# A nanobody interface with an Actinoplanes immunity protein

## The starting interface

The starting design is a 124-residue nanobody (VHH) that rests its binding loops against strands and loops of immunity protein 53 of a polymorphic toxin system from Actinoplanes xinjiangensis. The target sequence may be one domain of that protein.

Target: MRYLIFFETPDGGWRVPRQTLMTRLSTDWPGATLVPAAEMGVTRQRDVGWTYAEDGADIEGWSATDGSGISLEGDDDLTARFAAWYRSLVPDGITVRFSDEMYSFDVEVPAGASPGEVAELLRTS

Starting design: QVQLVESGGSLVQPGGSLRLSCAASGRTLSSYVFGWFRQAPGKEREFVAAIFWLLADTNYADSAKGRFTLSRDNTKNTVYLQMNSLKPDDTAVYYCAAGTPGSNPGDPAKVQYWGQGTQVTVSS

Predicted complex (target, then binder):
């Protein structure tokens, strides 16, 4: 199941800088492997891609080219941890939303949400 | 209020290609999921494909995977459905649909806005 974590701001508003995302991936997720740009496909709608594995679980992530969100596909616990982590990159005053690939739900990820709180959003959504 | 206008429906031969357009107006599109449904004679509307405008994230029904491609054009507020390798079974009225996230574009009862439809006929 693929999950989407995203936010909206007005045109020219705040976005997650590419360098911030890449730096935080390397420092907060040791062992994450970046997907080379040539392997990201021809659509140019995905900017940074990564894989991460821990204790037999794995996950893939991609950022949107305009810095307005990420998609995650893999282990549910890792999904919750990466979603909480992404929320922490976005200023508290910006509403961050969480949905699945079928758009069957659309919920807010509160500022400061723990991985456990996000995991609960997954279970009750 | 969002208004949706489809265009591009035509008669094509089997194996041919066609591109449908859905022009959207009325409000900011960034938080909307746009979709295509189709309805063949005597059948219920069925999901074909959806795109979340903000992330350009796409999802396809099994019958469309590999043959149809959904895309969007920010400058024209338009969603496109490129249909390749068309078969007689693709004959239907194609409807553009829109709603906010959480509206589940795979369920026609939850669609917030519909277009009027455009006829696609695949016949020799």
């Amino acid at each position: 199941m693929r999950y989407l974590i995203f936010f909206e701001t007005p045109d020219g508003g705040w976005r997650v800088p590419r360098q911030t995302l890449m730096t935080r991936l390397s420092t907060d997720w040791p062992g994450a492997t970046l997907v080379p740009a040539a392997e990201m496909g021809v659509t140019r709608q995905r900017d940074v891609g990564w894989t991460y594995a821990e204790d037999g679980a794995d996950i893939e992530g991609w950022s949107a080219t305009d810095g307005s969100g990420i998609s995650l596909e893999g282990d549910d616990d890792l999904t919750a941890r990466f979603a909480a982590w992404y929320r922490s990159l976005v200023p508290d005053g910006i509403t961050v939303r969480f949905s699945d690939e079928m758009y069957s739900f659309d919920v807010e990820v509160p500022a400061g949400a723990s991985p456990g709180e996000v995991a609960e959003l997954l279970r009750t959504s | 209020q969002v208004q949706l206008v489809e265009s591009g429906g035509s008669l094509v031969q089997p194996g041919g290609s066609l591109r449908l357009s859905c022009a959207a107006s009325g409000r900011t599109l960034s938080s909307y999921v746009f979709g295509w449904f189709r309805q063949a004679p005597g059948k219920e509307r069925e999901f074909v494909a959806a795109i979340f405008w903000l992330l350009a994230d796409t999802n396809y029904a099994d019958s469309a995977k590999g043959r149809f491609t959904l895309s969007r054009d920010n400058t024209k507020n338009t969603v496109y459905l490129q249909m390749n390798s068309l078969k007689p079974d693709d004959t239907a009225v194609y409807y553009c649909a829109a709603g906010t996230p959480g509206s589940n574009p795979g369920d026609p009862a939850k669609v917030q806005y519909w277009g009027q439809g455009t006829q696609v006929t695949v016949s020799s």

All structures and changes in binding come from computation, not experiment. Residues are numbered sequentially along each chain, without an antibody numbering scheme.

In the binder's CDR2, Phe52, Leu54 and Leu55 cover target Phe6, with Leu55 also reaching target Leu4. Binder Asp57 forms a salt bridge with target Arg2 and hydrogen bonds to target Tyr103. That tyrosine lies against binder Val33, Phe52 and Pro105, and its backbone pairs with the CDR3 backbone at Gly102 and Asn104.

Each variant is built on the baseline, the best design up to that point, and compared with it. All substitutions are in the binder.

## CDR3 beside target Tyr103

The CDR3 substitution p.Asn104His is predicted to strengthen binding. Asn104 makes a backbone hydrogen bond to target Tyr103, whereas histidine lies against target Met102 and Ser104. Binder Leu54 also gains contact with target Ser68, and binder Pro105 with target Met102. The broader packing plausibly outweighs the lost bond, and this variant becomes the baseline.

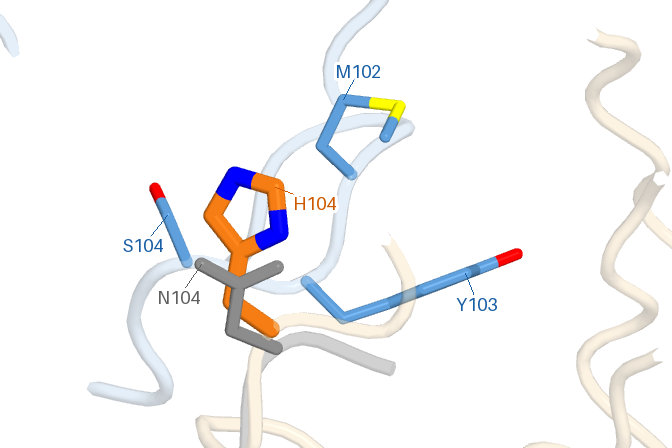
The p.Asn104His site with target Met102, Tyr103 and Ser104, showing the old side chain in gray, the new one in orange and target residues in blue. Each close-up shows one of several predicted models, with close polar atoms joined by dashes; the text goes by what most predictions agree on, which may be fewer bonds.

With p.Gly102Ala, the nanobody is predicted to bind much more weakly. Gly102 pairs its backbone with that of target Tyr103, and the alanine variant cannot be placed reliably on the target. This part of CDR3 may need glycine's backbone freedom or lack room for a methyl group, and Gly102 stays.

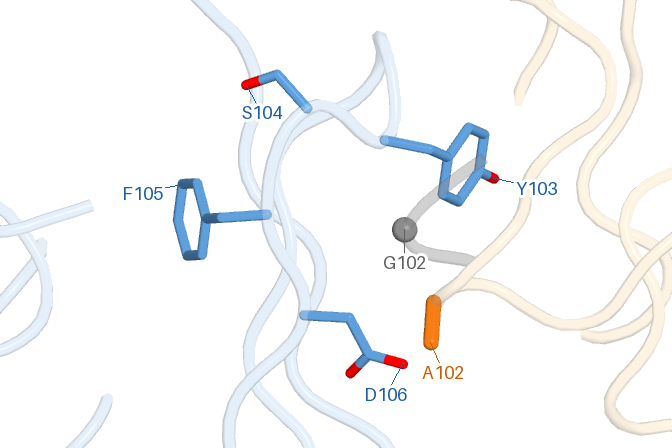
The p.Gly102Ala site with target Tyr103, Ser104, Phe105 and Asp106.

## CDR2 and the neighbouring loops

A variant combining p.Ala50Met and p.Asp57Lys in CDR2 scores far below the baseline. Ala50 has no consistent target contact, while Asp57 pairs with target Arg2 and touches target Leu4 and Tyr103. No dependable arrangement emerges for the variant, which is dropped. Lysine would bring like charges together and methionine could crowd the binder's own loops, but the two effects cannot be separated.

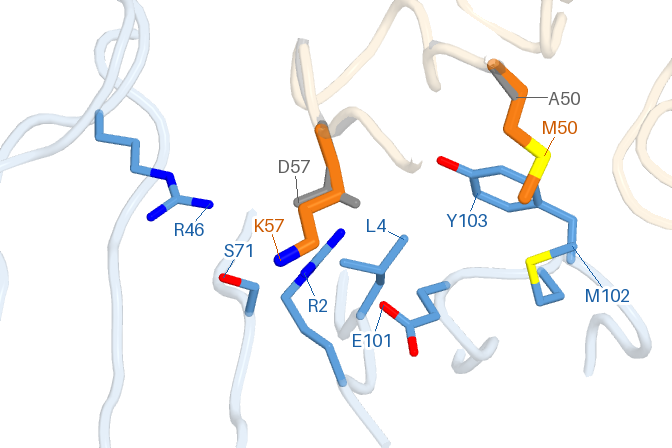
The p.Ala50Met and p.Asp57Lys variant laid onto the baseline pose, near target Arg2, Leu4, Arg46 and Tyr103.

In CDR1, p.Ser31Arg is predicted to diminish binding sharply. The backbone of Ser31 hydrogen bonds to target Glu8. Arginine might seem a natural partner for that acid, yet the modelled complex becomes uncertain. Its bulk, or repulsion from nearby target Arg97, could be responsible. Serine is retained.

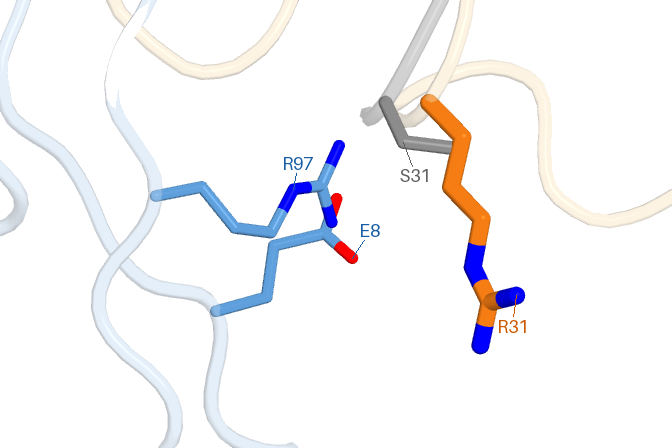
The p.Ser31Arg variant laid onto the baseline pose, beside target Glu8 and Arg97.

For p.Asp57Asn, the predicted effect is strongly negative. Asparagine nearly matches aspartate in shape but lacks the charge for a salt bridge with target Arg2, and the variant has no well-defined binding mode. Together with the lysine variant, this suggests that the negative charge itself matters, and Asp57 remains.

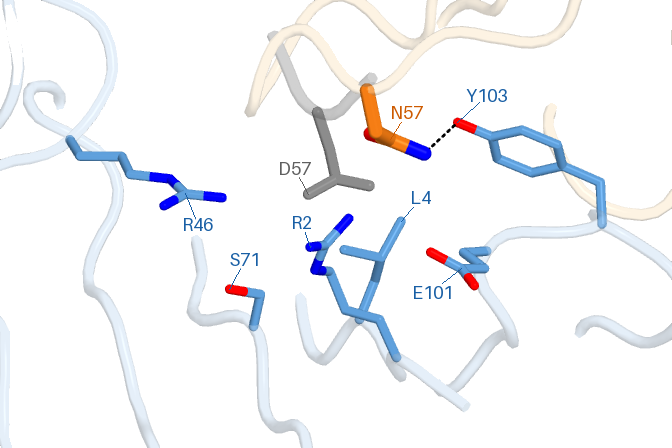
The p.Asp57Asn site with target Arg2, Leu4, Arg46 and Tyr103.

The CDR2 substitution p.Phe52Ile is predicted to weaken binding greatly. Phe52 sits against target Phe6 and Tyr103 and makes a backbone hydrogen bond to the latter. With isoleucine, the nanobody's position is unresolved. A branched aliphatic group probably cannot replace a broad ring among these aromatic neighbours, and the baseline stands.

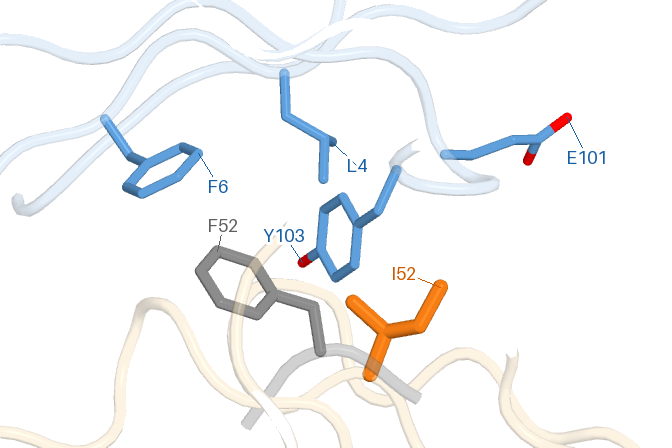
The p.Phe52Ile site with target Leu4, Phe6, Glu101 and Tyr103.

Together, p.Leu54His and p.Leu55Phe score far below the baseline. Leu54 contacts target Phe6, Glu8 and Ser68, while Leu55 contacts target Leu4, Phe6 and Gly69. The variant yields no trustworthy complex, and both leucines are kept. Added polarity at position 54, added bulk at 55, or both may spoil the fit over this largely hydrophobic patch.

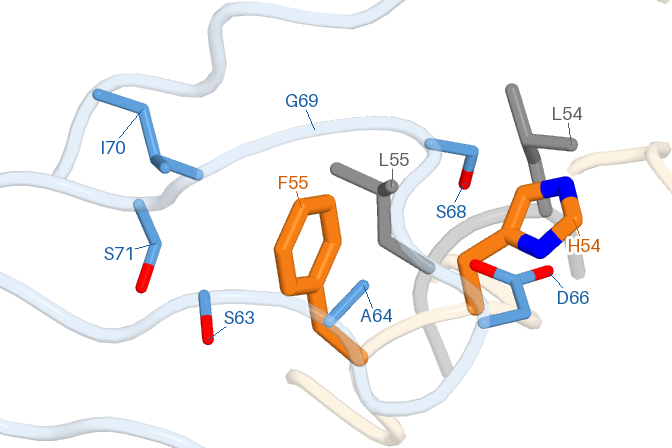
The p.Leu54His and p.Leu55Phe sites with target Ala64, Asp66, Ser68 and Gly69.

The CDR3 variant p.Gly106Ser is predicted to bind far more weakly. Gly106 only grazes target Met102, yet the serine variant cannot be positioned with confidence and is set aside. The contacts do not explain so large a loss.

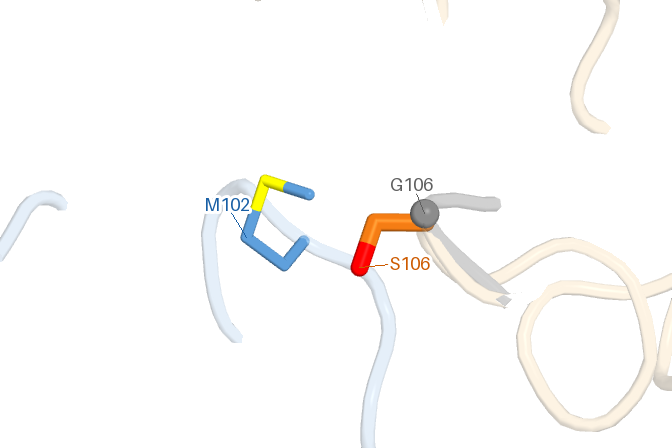
The p.Gly106Ser variant laid onto the baseline pose, beside target Met102.

Back in CDR2, p.Leu55Val has a strongly negative predicted effect. Leucine spans target Leu4, Phe6 and Gly69, whereas the valine model is too uncertain to assign contacts. Valine is also hydrophobic, but it is shorter and branches nearer the backbone, so reach and shape appear to matter. Leu55 stays.

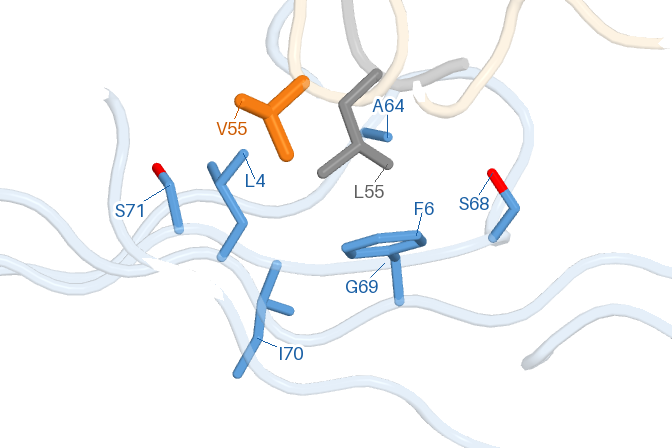
The p.Leu55Val site with target Leu4, Phe6, Ser68 and Gly69.

## CDR3 facing target Phe6 and Met102

The substitution p.Pro101Val is predicted to boost binding greatly. Proline contacts only target Asp106, while valine keeps that contact and adds target Phe6 and Tyr103. Binder His104 takes over a backbone hydrogen bond to target Tyr103 from binder Ser103. Binder Ser31 loses its bond to target Glu8, and binder Leu54 its contact with target Ser68. Covering both aromatic rings probably more than repays these losses, and Val101 joins the baseline.

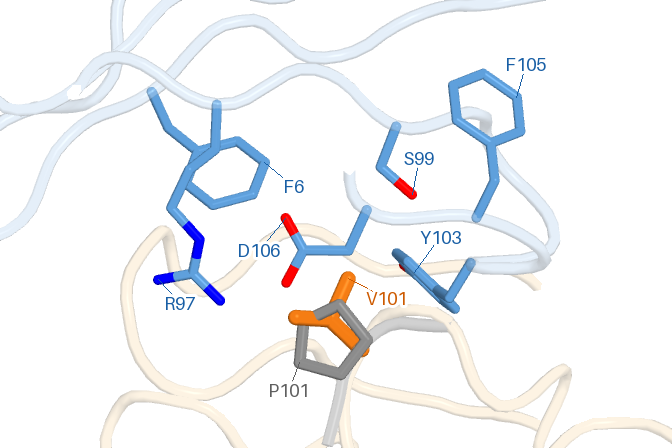
The p.Pro101Val site with target Phe6, Tyr103 and Asp106.

A variant carrying p.His104Ser and p.Gly106Met is predicted to bind more tightly. Binder position 104 gives up its packing against target Met102 and Ser104 but keeps its backbone bond to target Tyr103. Met106 lies against target Met102 and Tyr103, where glycine has no persistent contact. Binder Asn59 gains hydrogen bonds to target Arg2 and Tyr103, and binder Ser103 recovers its backbone bond. Methionine may supply nonpolar reach that serine at 106 lacks, although neither substitution is tested alone. Both are carried forward.

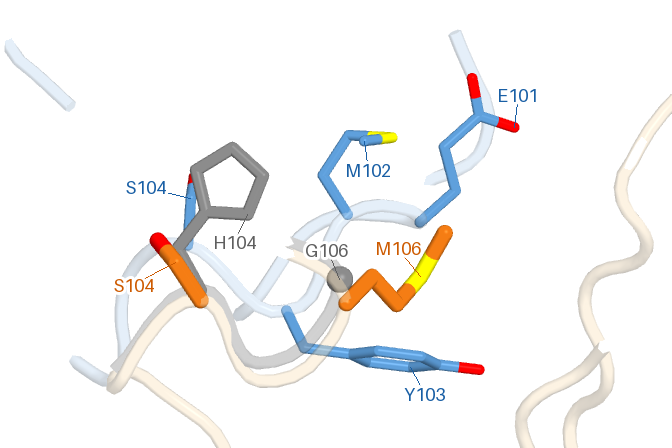
The p.His104Ser and p.Gly106Met sites with target Glu101, Met102, Tyr103 and Ser104.

## Polar contacts and the surroundings of target Tyr103

In CDR2, p.Thr58Ile scores about level with the baseline. Threonine's backbone hydrogen bond to target Arg2 gives way to glancing contacts with target Arg2 and Tyr103. The position seems to contribute little, and Thr58 is kept.

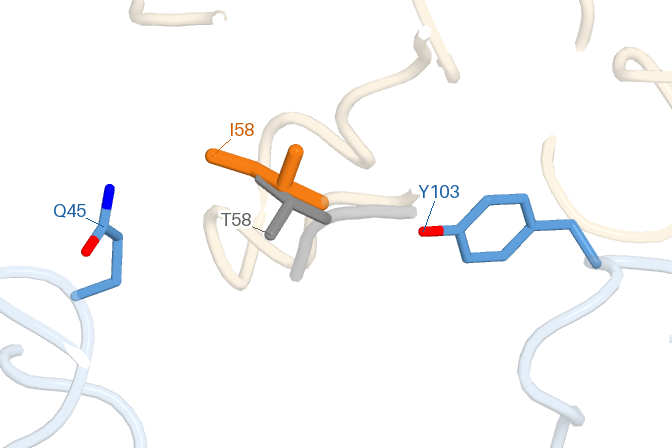
The p.Thr58Ile site with target Gln45 and Tyr103.

Pairing p.Ser31Lys in CDR1 with p.Pro105Tyr in CDR3 is predicted to weaken binding markedly. In this baseline, Ser31 hydrogen bonds to target Glu8 and Arg97, whereas lysine merely brushes Glu8. Tyrosine replaces proline's packing against target Tyr103 with faint contacts to that residue and target Met102. Binder Asn59 loses its bonds to target Arg2 and Tyr103, and binder Val101 trades target Phe6 for Asp106. Either substitution could be unsettling the wider interface, and neither is adopted.

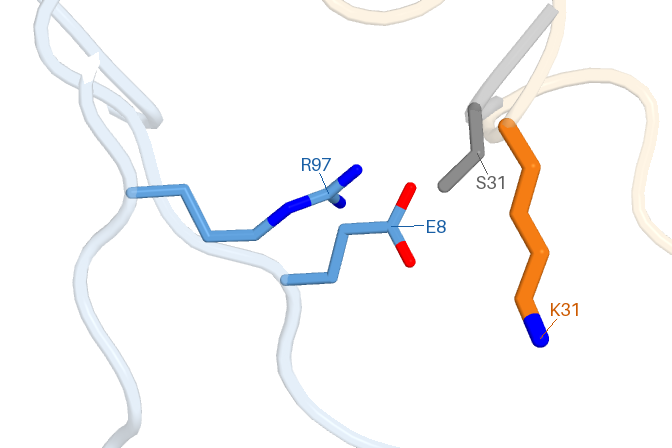
The p.Ser31Lys site with target Glu8 and Arg97.

The predicted effect of p.Val33Leu in CDR1 with p.Ser103Gln in CDR3 is strongly negative. Leucine still rests on target Tyr103, as valine does, but glutamine loses serine's backbone bond to it and only skims target Tyr103 and Ser104. Binder Asn59 again loses its bonds to target Arg2 and Tyr103, and binder Val101 leaves target Phe6. A new salt bridge from binder Asp57 to target Arg46 apparently does not compensate. One or both larger side chains may displace the loops, and the pair is discarded.

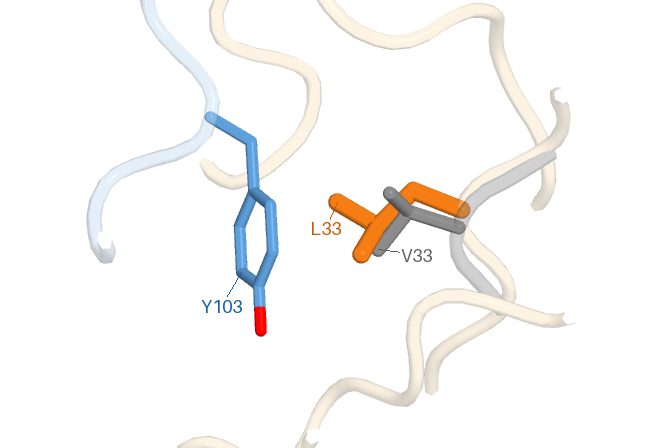
The p.Val33Leu site with target Tyr103.

With p.Ala56Ser and p.Thr58Ser in CDR2, predicted binding is essentially unchanged. Position 56 still lies against target Gln45 but loses its backbone hydrogen bond there. Position 58 exchanges its bond to target Arg2 for light contact with target Arg2 and Tyr103. Both bonds appear dispensable, and the baseline stays as it is.

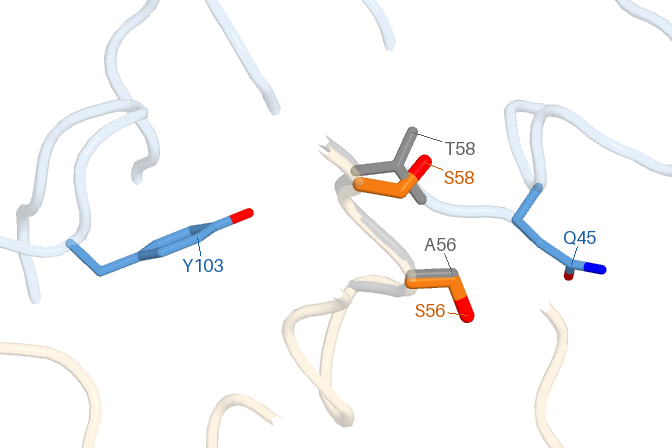
The p.Ala56Ser and p.Thr58Ser sites with target Gln45 and Tyr103.

## Positions facing target Arg2 and Phe6

Combining p.Asn59Leu in CDR2 with p.Val101His in CDR3 is predicted to diminish binding severely. Asn59 hydrogen bonds to target Arg2, Tyr103 and the backbone of Glu101, while Val101 covers target Phe6 and Tyr103. The variant finds no convincing placement and is not retained. Leucine cannot form side-chain hydrogen bonds, and histidine is larger and more polar than valine, so either could account for the loss.

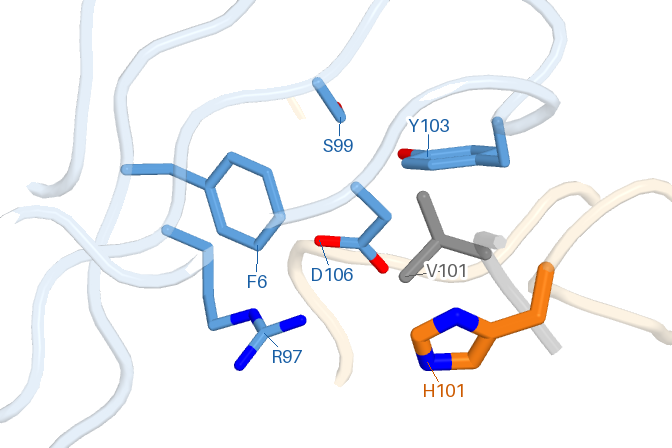
The p.Val101His site with target Phe6, Arg97, Ser99, Tyr103 and Asp106.

On its own, p.Val101Tyr scores far below the baseline. Valine's fit against target Phe6 and Tyr103 gives way to a complex of uncertain geometry. In line with the histidine variant, the space may be too tight for an aromatic ring. Val101 remains.

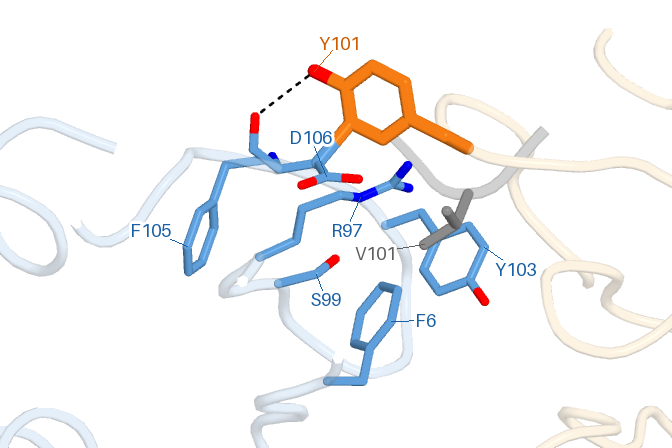
The p.Val101Tyr site with target Phe6, Tyr103, Phe105 and Asp106.

## The whole interface

The best design carries p.Pro101Val, p.Asn104Ser (by way of histidine) and p.Gly106Met, all in CDR3. It is predicted to bind much more tightly than the starting design, and its interface is modelled with confidence.

Final design: QVQLVESGGSLVQPGGSLRLSCAASGRTLSSYVFGWFRQAPGKEREFVAAIFWLLADTNYADSAKGRFTLSRDNTKNTVYLQMNSLKPDDTAVYYCAAGTVGSSPMDPAKVQYWGQGTQVTVSS

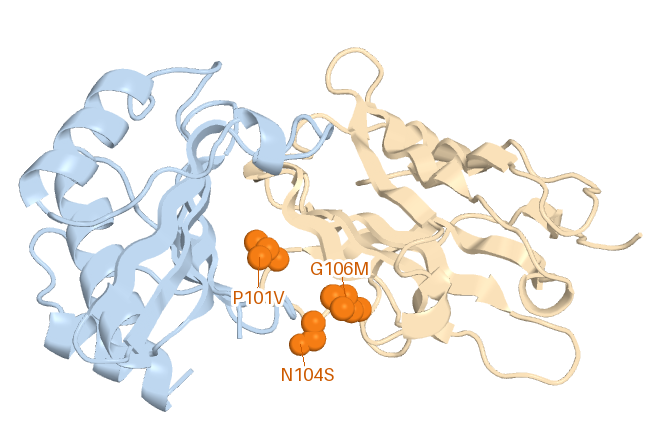
The final complex, with the target in pale blue, the binder in pale orange and the side chains that differ from the start as orange spheres.

The predictions favor a binder that closely surrounds target Phe6 and Tyr103. That means an aromatic ring at binder position 52, leucines at 54 and 55, and a compact hydrophobic residue such as valine at 101, with Val33, Pro105 and a long nonpolar Met106 completing the cover around the tyrosine. They also favor glycine at binder position 102 and a CDR3 backbone that pairs with target Tyr103, as it does with serines at 103 and 104. Among the binder's polar contacts, the negative charge of Asp57 opposite target Arg2 has the clearest support, while Ser31 and Asn59 supply further hydrogen bonds.

Binder positions 56 and 58 tolerate the substitutions tried, without predicted gain. The predictions argue against removing the charge at 57, placing long basic side chains at 31 or aromatic rings at 101, and putting serine at 106. Even seemingly mild changes at 52, 55 and 102 carry a large predicted cost.